Nanobody variants against a HutD-family protein

Target, a HutD-family protein: MSEAQATFAPESILELSKSAKKQWELGQVRLIAAGTLSDAGTLQRSSEAEATWQVSIRSIEKEASFTAALPAQVITLIAGDFVQLDVEGEPHGLEPLRPLKFTSSAPVEASQPTEELLTVYVATDPQKVRPTVRVVELSKKREQYLFDGQLGILIQGSAVLLLGDQQQSVNLRDTVAGSDAQEPRISGRGVMAVVSFDLP

Starting nanobody, numbered sequentially along the chain: QVQLVESGGGLVQPGGSLRLSCAASGFSIEGSFMTWVRQAPGKGPEWIAVILGDGIDHRTDSTKGRFTISRDNAKNTLYLQMTSLKPEDTALYYCAKYQNDSSSSGQDYRGPGTQVTVSS

Predicted starting complex, target first:
């Protein structure tokens, strides 16, 4: 894979519909992207097996435990109302649009799920990548920039990607990669989960 | 100092209506993620609704069409308008300012709550 093909271009929107639906312990998962983080803070593509970060959309359909994809985790509920996650014996309520961050290799137990739960799941190797999720409101007047090391996931509403003089529609649950060089901007009326990957 | 104080709870008949208020001080509710949460006896907290900085809201399915979240930025006050109340809506209701950024070590702020009891 060439270096030009090894990165994530903003104009190449990551479409969730093109991601295969697979099973995980609590329901279904669609991978958005996986990769590594260069010393310059640039996201690089990799296989899931070699990845030091990954981002997926995951349903929670039942009470069960799951194992970490990677130890540093941020889980954000984007549809549905509530589930409890027990992390190493500590209960946490997962509530809409509030990211829950923890680091653990132990199984996490889900209990008391309400119906139709969907999450953005971010996992990283904490020795190589520090994850952050920020849920932001989109505006047509105040454009949301996406920088190197960031992925913007449209979780509610509608948006357009502005790239130079061009624009593209961003569909619900699709993802735009950030870039310091190309300065992608998101305009619209909705909610975006901005995932940031930084060196530790 | 951040403070949230709820009011407007009380005893109401099934099918009735009630408007809860949440007076905020120490920060501006405009531009904040503000939410209503309820907790019924013997149950865990149940998220009801959130209003985002520019007024986009999200509500649970169980209260959709019956409960409306709103705010008055001039009074720095959040509201929950409840209609068609049912006995299962009986709970302590509180408002909260949520942290929407996983990098923050800050805590959510919540008020002490106001009791809503729906009973004949």
């Amino acid at each position: 894979m060439s270096e030009a093909q090894a990165t994530f271009a903003p104009e190449s929107i990551l479409e969730l519909s093109k991601s295969a639906k697979k099973q995980w312990e609590l329901g279904q998962v669609r991978l958005i992207a996986a990769g590594t983080l260069s010393d310059a803070g640039t996201l690089q593509r990799s296989s899931e097996a070699e990845a030091t970060w990954q981002v997926s959309i995951r349903s929670i359909e039942k009470e069960a435990s799951f194992t970490a994809a990677l130890p540093a985790q941020v889980i954000t509920l984007i549809a549905g109302d509530f589930v409890q996650l027990d992390v190493e014996g500590e209960p946490h309520g997962l509530e809409p649009l509030r990211p829950l961050k923890f680091t653990s290799s132990a199984p996490v137990e889900a209990s008391q799920p309400t119906e139709e739960l969907l999450t953005v799941y971010v996992a990283t190797d904490p020795q190589k990548v520090r994850p952050t999720v920020r849920v932001v409101e989109l505006s047509k007047k105040r454009e949301q920039y996406l920088f190197d090391g960031q992925l913007g996931i449209l979780i509610q509403g509608s948006a357009v990607l502005l790239l130079g003089d061009q624009q593209q529609s961003v569909n619900l649950r699709d993802t735009v990669a950030g870039s310091d060089a190309q300065e992608p901007r998101i305009s619209g009326r909705g909610v975006m989960a901005v995932v940031s990957f930084d060196l530790p | 100092q951040v403070q949230l104080v709820e009011s407007g709870g009380g005893l109401v008949q099934p099918g009735g209506s009630l408007r809860l208020s949440c007076a905020a001080s120490g920060f501006s509710i405009e531009g904040s993620f503000m939410t209503w949460v309820r907790q019924a006896p013997g149950k865990g907290p149940e998220w009801i609704a959130v209003i985002l900085g520019d007024g986009i809201d999200h509500r649970t399915d169980s209260t959709k069409g019956r409960f409306t979240i709103s705010r008055d930025n001039a009074k720095n006050t959040l509201y929950l308008q409840m209609t068609s109340l049912k006995p299962e809506d009986t709970a302590l209701y509180y408002c909260a300012k949520y942290q929407n950024d996983s990098s923050s070590s800050g805590q959510d702020y919540r008020g002490p709550g106001t009791q809503v009891t729906v009973s004949s």

All structures and changes in binding described here come from computation, not experiment.

1. The first design combined Y98K and Q99S in CDR3 of the starting template. Y98 had rested against target R98, while Q99 only grazed target R98 and P99. The pair was predicted to be neutral, and the template was kept. K98 still lay against R98 and added a salt bridge to target E95. The cost of placing a lysine beside an arginine may have offset the new charge pair.

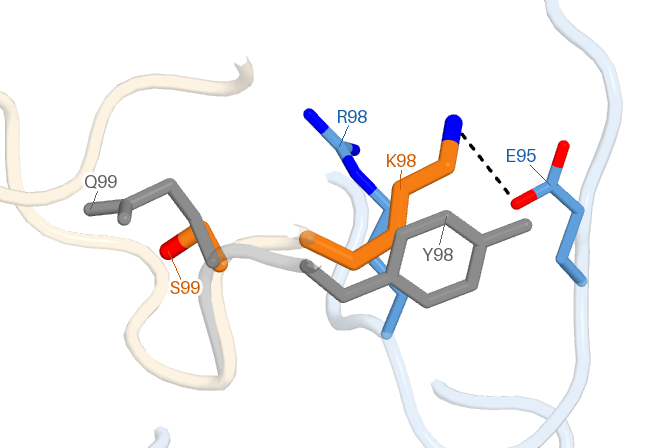
Y98K and Q99S near target E95 and R98, with old side chains in gray, new ones in orange and target residues in blue. Only one of the repeated predictions is pictured each time, with dashes for its possible hydrogen bonds; only those that persist from model to model count as bonds in the text.

2. S102V replaced a CDR3 serine that sat against target P99 and K101 and hydrogen-bonded to the main chain of target V133. This design came out behind in the prediction. No reliable pose was obtained, so its contacts could not be read. A branched, nonpolar side chain may fit poorly where the two backbones pair.

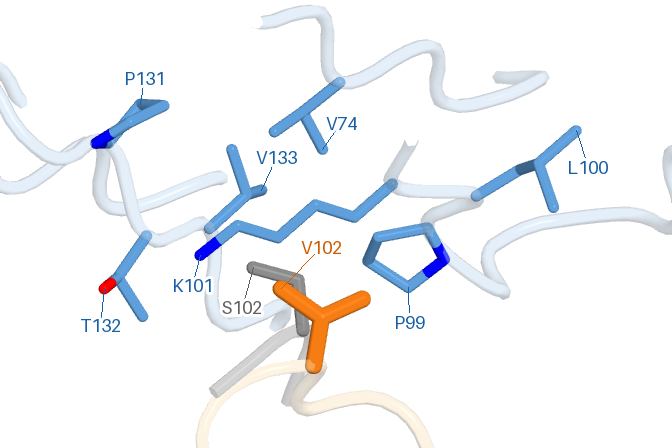
S102V among target residues including P99, K101 and V133.

3. L52Y and D54K were made together in CDR2. L52 had only brushed target L97, E137 and V191. D54 had formed a salt bridge with target R142 and a backbone hydrogen bond to E137, while lying against that like-charged glutamate. The prediction put the design behind the template. It could not be placed with confidence. Added bulk at 52 or a lysine near R142 might have been responsible, but the two effects were not separated.

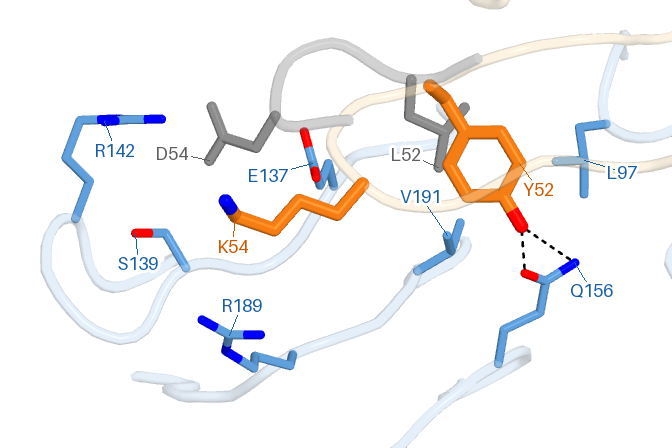
L52Y and D54K, with target L97, E137, R142 and V191 among the residues drawn.

4. S102D put an acid in place of the serine that touched target P99 and K101 and bonded to V133. Predicted binding was essentially unchanged, and the substitution was not adopted. D102 retained the hydrogen bonds to V133 and lay against target V74, K101 and T132, while binder D54 lost its packing against target E137. Taken with S102V, this suggested that a small polar residue is compatible with the backbone pairing.

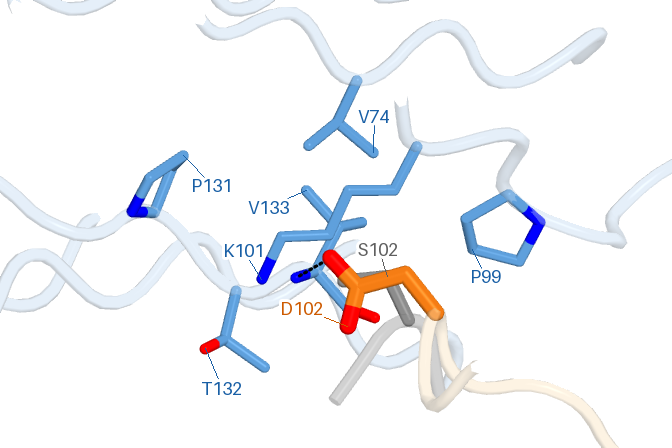
S102D and its target neighbors, including V74, K101, T132 and V133.

5. D101H changed the CDR3 aspartate that leaned on target R134. It was predicted to be strongly deleterious. The model gave no dependable binding geometry. A short acidic side chain complements arginine, so the larger, mostly uncharged histidine probably gave up electrostatic attraction, close fit or both.

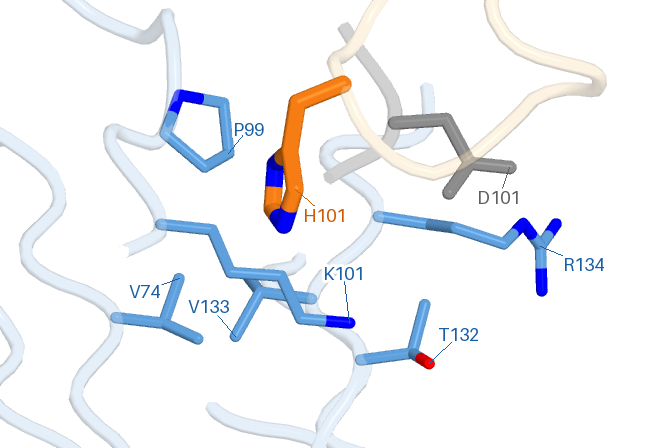
D101H beside target R134, V133 and nearby residues.

6. F33W in CDR1 was paired with D108L in CDR3. F33 had contacted target V135, and D108 had made a salt bridge with target R98. The design fell far behind in the prediction and had no trustworthy pose. Leucine cannot form that salt bridge, and tryptophan may have been too large for the space at V135, although neither could be blamed individually.

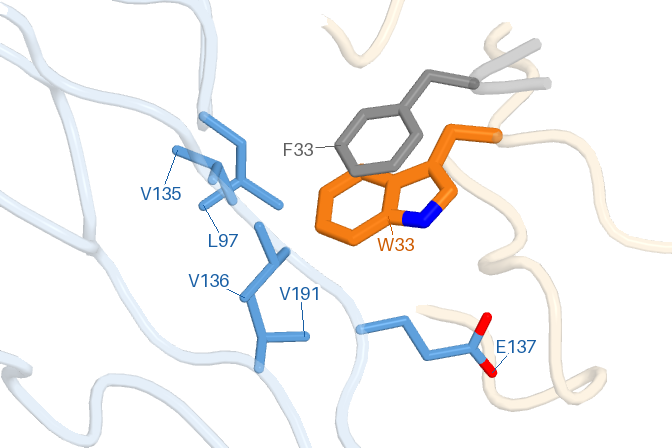
F33W with target L97, V135, V136, E137 and V191.

7. N100D and S102M altered the CDR3 residues that paired with a target strand, N100 with the backbone of V135 and S102 with that of V133. S102 also touched target P99 and K101. Together the substitutions were predicted to be deleterious. The binder's placement was uncertain. Aspartate lacks the amide hydrogen-bond donor of asparagine, and methionine is much longer than serine, so either might have disturbed the pairing.

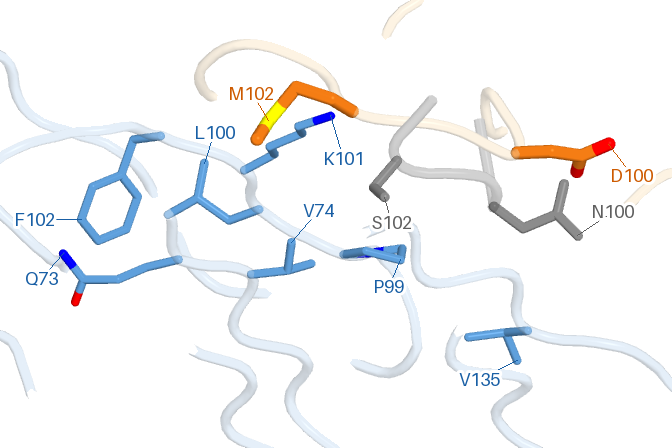
N100D and S102M overlaid on the earlier design's pose, near target residues including P99, K101 and V135.

8. This design carried D54S in CDR2 and Y98L in CDR3. D54 had bridged to target R142 while sitting against acidic target E137, and Y98 had lain on target R98. It came out far ahead in the prediction and became the template. S54 kept the backbone hydrogen bond to E137 and also bonded to it through its side chain. L98 contacted target L97 as well as R98, and binder F33 gained packing against L97 and E137, though binder D108 now lay near like-charged target E95. Trading repulsion for a hydrogen bond plausibly outweighed the lost salt bridge, and closer nonpolar packing may have helped, but neither substitution was tested alone.

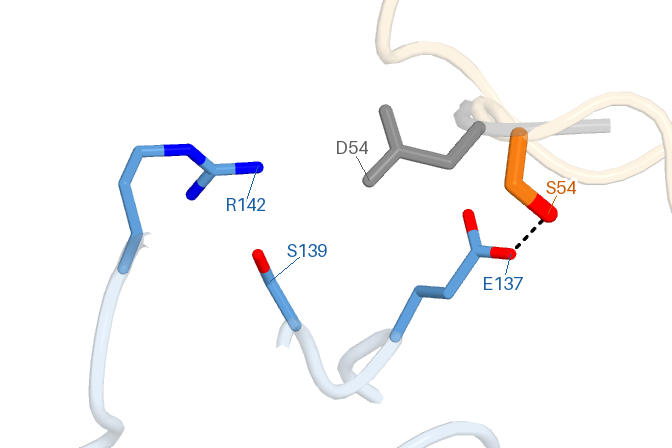
D54S with target E137, S139 and R142.

9. L52I and Q99E were introduced into the new template, where L52 rested on target E137 and Q99 made only glancing contact with target R98 and P99. The combination was deleterious in the prediction. I52 still touched E137, E99 settled against R98 and binder I56 reached target G190, but binder F33 lost contact with target L97. That loss may have outweighed the gains, though which substitution caused it was unclear.

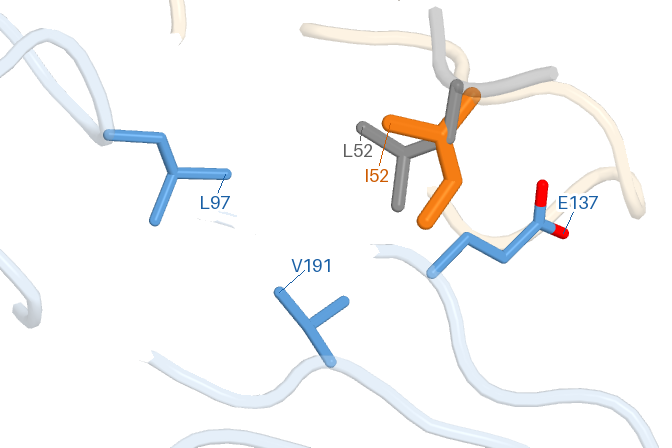
L52I with target L97, E137 and V191.

10. I56Y enlarged a CDR2 residue that scarcely reached target E137 and R189. The design came out level with the template in the prediction and was set aside. Y56 merely skimmed E137, and elsewhere the backbone of binder D61 gained a hydrogen bond to target D81. Position 56 seemed too peripheral for a ring to add much.

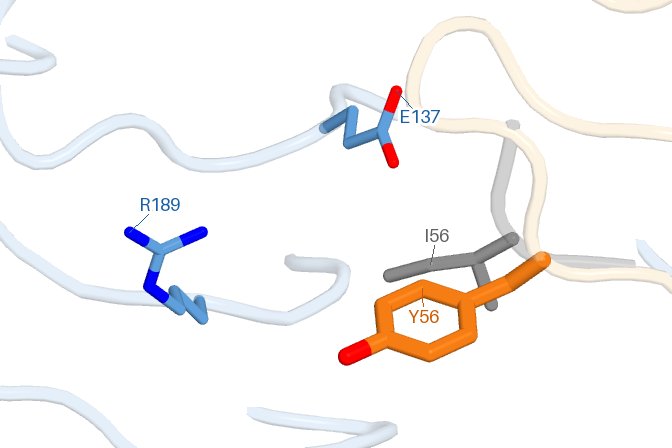
I56Y near target E137 and R189.

11. F33V shortened the CDR1 side chain that lay across target L97, V135 and E137. The prediction placed this design far behind. No convincing complex emerged. Valine is hydrophobic too, but it probably lacked the reach and flat face needed to cover those residues.

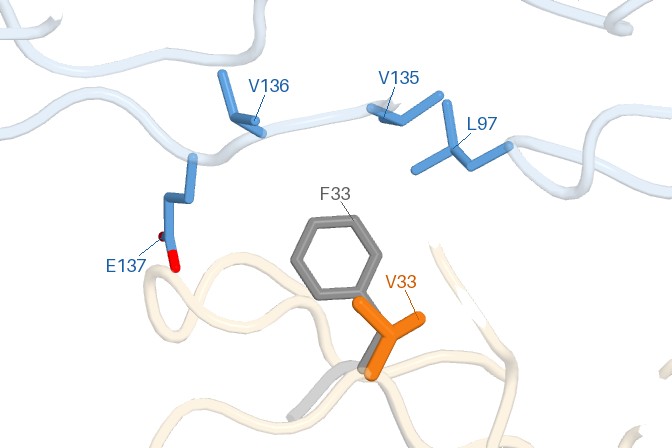
F33V superimposed on the earlier design's pose, with target L97, V135, V136 and E137.

12. L52Y was now made alone, replacing the leucine against target E137. It was predicted to be deleterious. Y52 touched target E137, Q156, G190 and V191, and binder F33 and S102 also gained packing, but the side-chain hydrogen bond from binder S54 to E137 disappeared. The bulky ring may have disrupted a polar interaction worth more than the added contact surface.

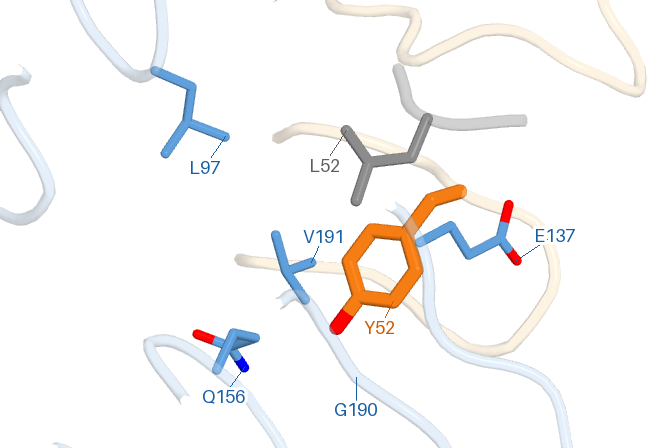
L52Y amid target L97, E137, Q156, G190 and V191.

13. F33R exchanged the ring resting on target L97, V135 and E137 for a flexible, positively charged side chain. This design came out far behind in the prediction, with no well-defined pose. Although E137 offered a possible charge partner, putting arginine against leucine and valine likely cost both nonpolar packing and hydration of the charge.

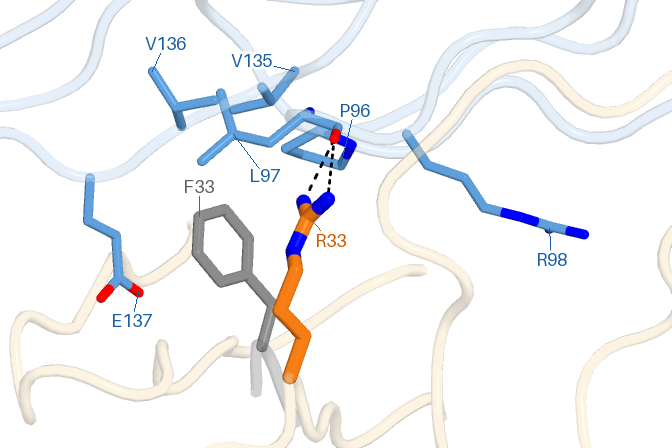
F33R facing target residues including L97, R98, V135 and E137.

14. H58Q changed a CDR2 histidine that had touched target P96 in the starting design but had no consistent target contact in the template. The substitution was predicted to be beneficial and was carried forward. Q58 formed a hydrogen bond with target Q156, while binder framework residue W47 lost contact with target E95. The flexible amide probably reached a polar partner more readily than the histidine ring had.

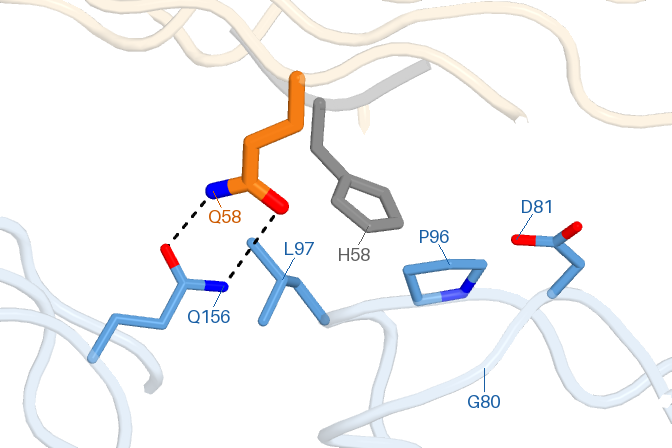
H58Q with target G80, D81, P96, L97 and Q156.

15. E30S removed a charge from a CDR1 position with no persistent target contact. The predicted effect was neutral, so the template kept E30. S30 did not engage the target either. Binder F33, W47 and D61 picked up contacts with target V135, E95 and D81, respectively, but these were apparently too minor to matter.

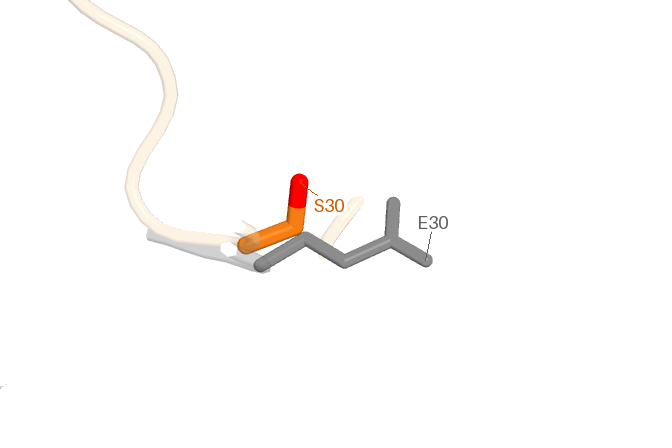
E30S, with no target residue near enough to be drawn.

16. I29F replaced another CDR1 residue that lacked a stable contact with the target. The design came out ahead in the prediction and became the template. F29 also stayed off the target, but binder F33 regained packing with target V135, binder W47 regained it with target E95, and binder Q58 hydrogen-bonded to the backbone of target G80. Phenylalanine may have supported the loop from within. The contacts did not fully explain the gain, since the same packing changes had accompanied the neutral E30S.

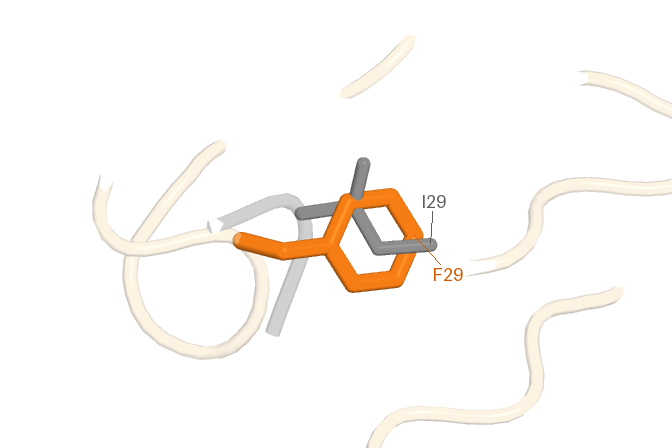
I29F, shown without target residues because none lies close enough.

17. F33Y in CDR1 was combined with N100M in CDR3. F33 had covered target L97, V135 and E137, and N100 had bonded to the V135 backbone through both its main chain and its side chain. The pair was predicted to be strongly deleterious. Y33 hydrogen-bonded to the E137 backbone and still touched that residue, but no longer L97 or V135. M100 contacted those two instead, keeping only the main-chain bond, and binder L98 lost contact with target R98. Displacement of the ring, loss of the amide bond to V135 or both could account for the result.

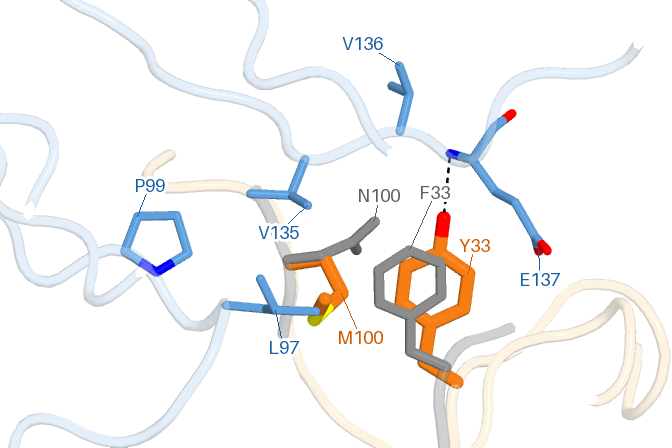
F33Y and N100M with target L97, P99, V135, V136 and E137.

The best design overall was design 16, which carried I29F, D54S, H58Q and Y98L. It came out far ahead of the starting nanobody in the prediction, and its interface was modelled with confidence.

Final sequence: QVQLVESGGGLVQPGGSLRLSCAASGFSFEGSFMTWVRQAPGKGPEWIAVILGSGIDQRTDSTKGRFTISRDNAKNTLYLQMTSLKPEDTALYYCAKLQNDSSSSGQDYRGPGTQVTVSS

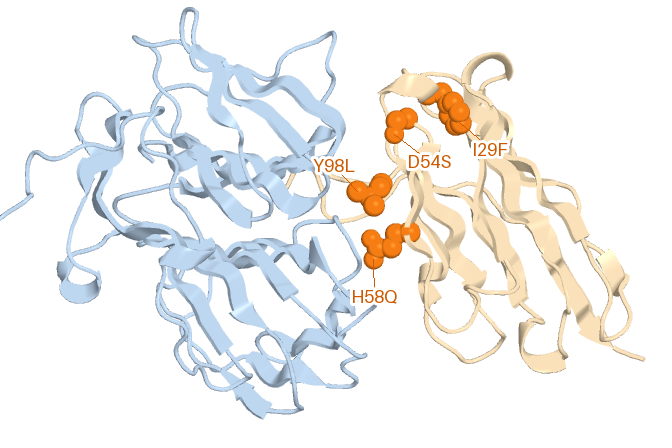
The whole final complex, with the target in pale blue, the binder in pale orange and side chains that differ from the start as orange spheres.

Against this target, the predictions favor a binder whose CDR3 pairs with the strand backbone at target V133 and V135. Small polar residues suit this stretch: asparagine at binder position 100 and serine, or equally aspartate, at 102. The best design also keeps acids facing the target's arginines, D101 at R134 and D108 at R98, although only D101 was tested alone. At binder position 33 the predictions favor phenylalanine over the patch formed by target L97, V135 and E137, and every design that replaced it fell far behind.

Around target E137, the favored binder has leucine at 52 and a small, uncharged hydrogen-bonding residue at 54, along with leucine at 98 against target R98; the evidence for the last two is joint. Glutamine is favored at binder position 58, within reach of target G80 or Q156, as is phenylalanine at 29, which seems to act indirectly. Binder positions 30 and 56 were indifferent to the substitutions tried.

The predictions argue against a small or charged residue at binder position 33, tyrosine at 52, histidine at 101 and valine at 102. They also disfavor extra contacts that come at the expense of existing hydrogen bonds or the packing of F33.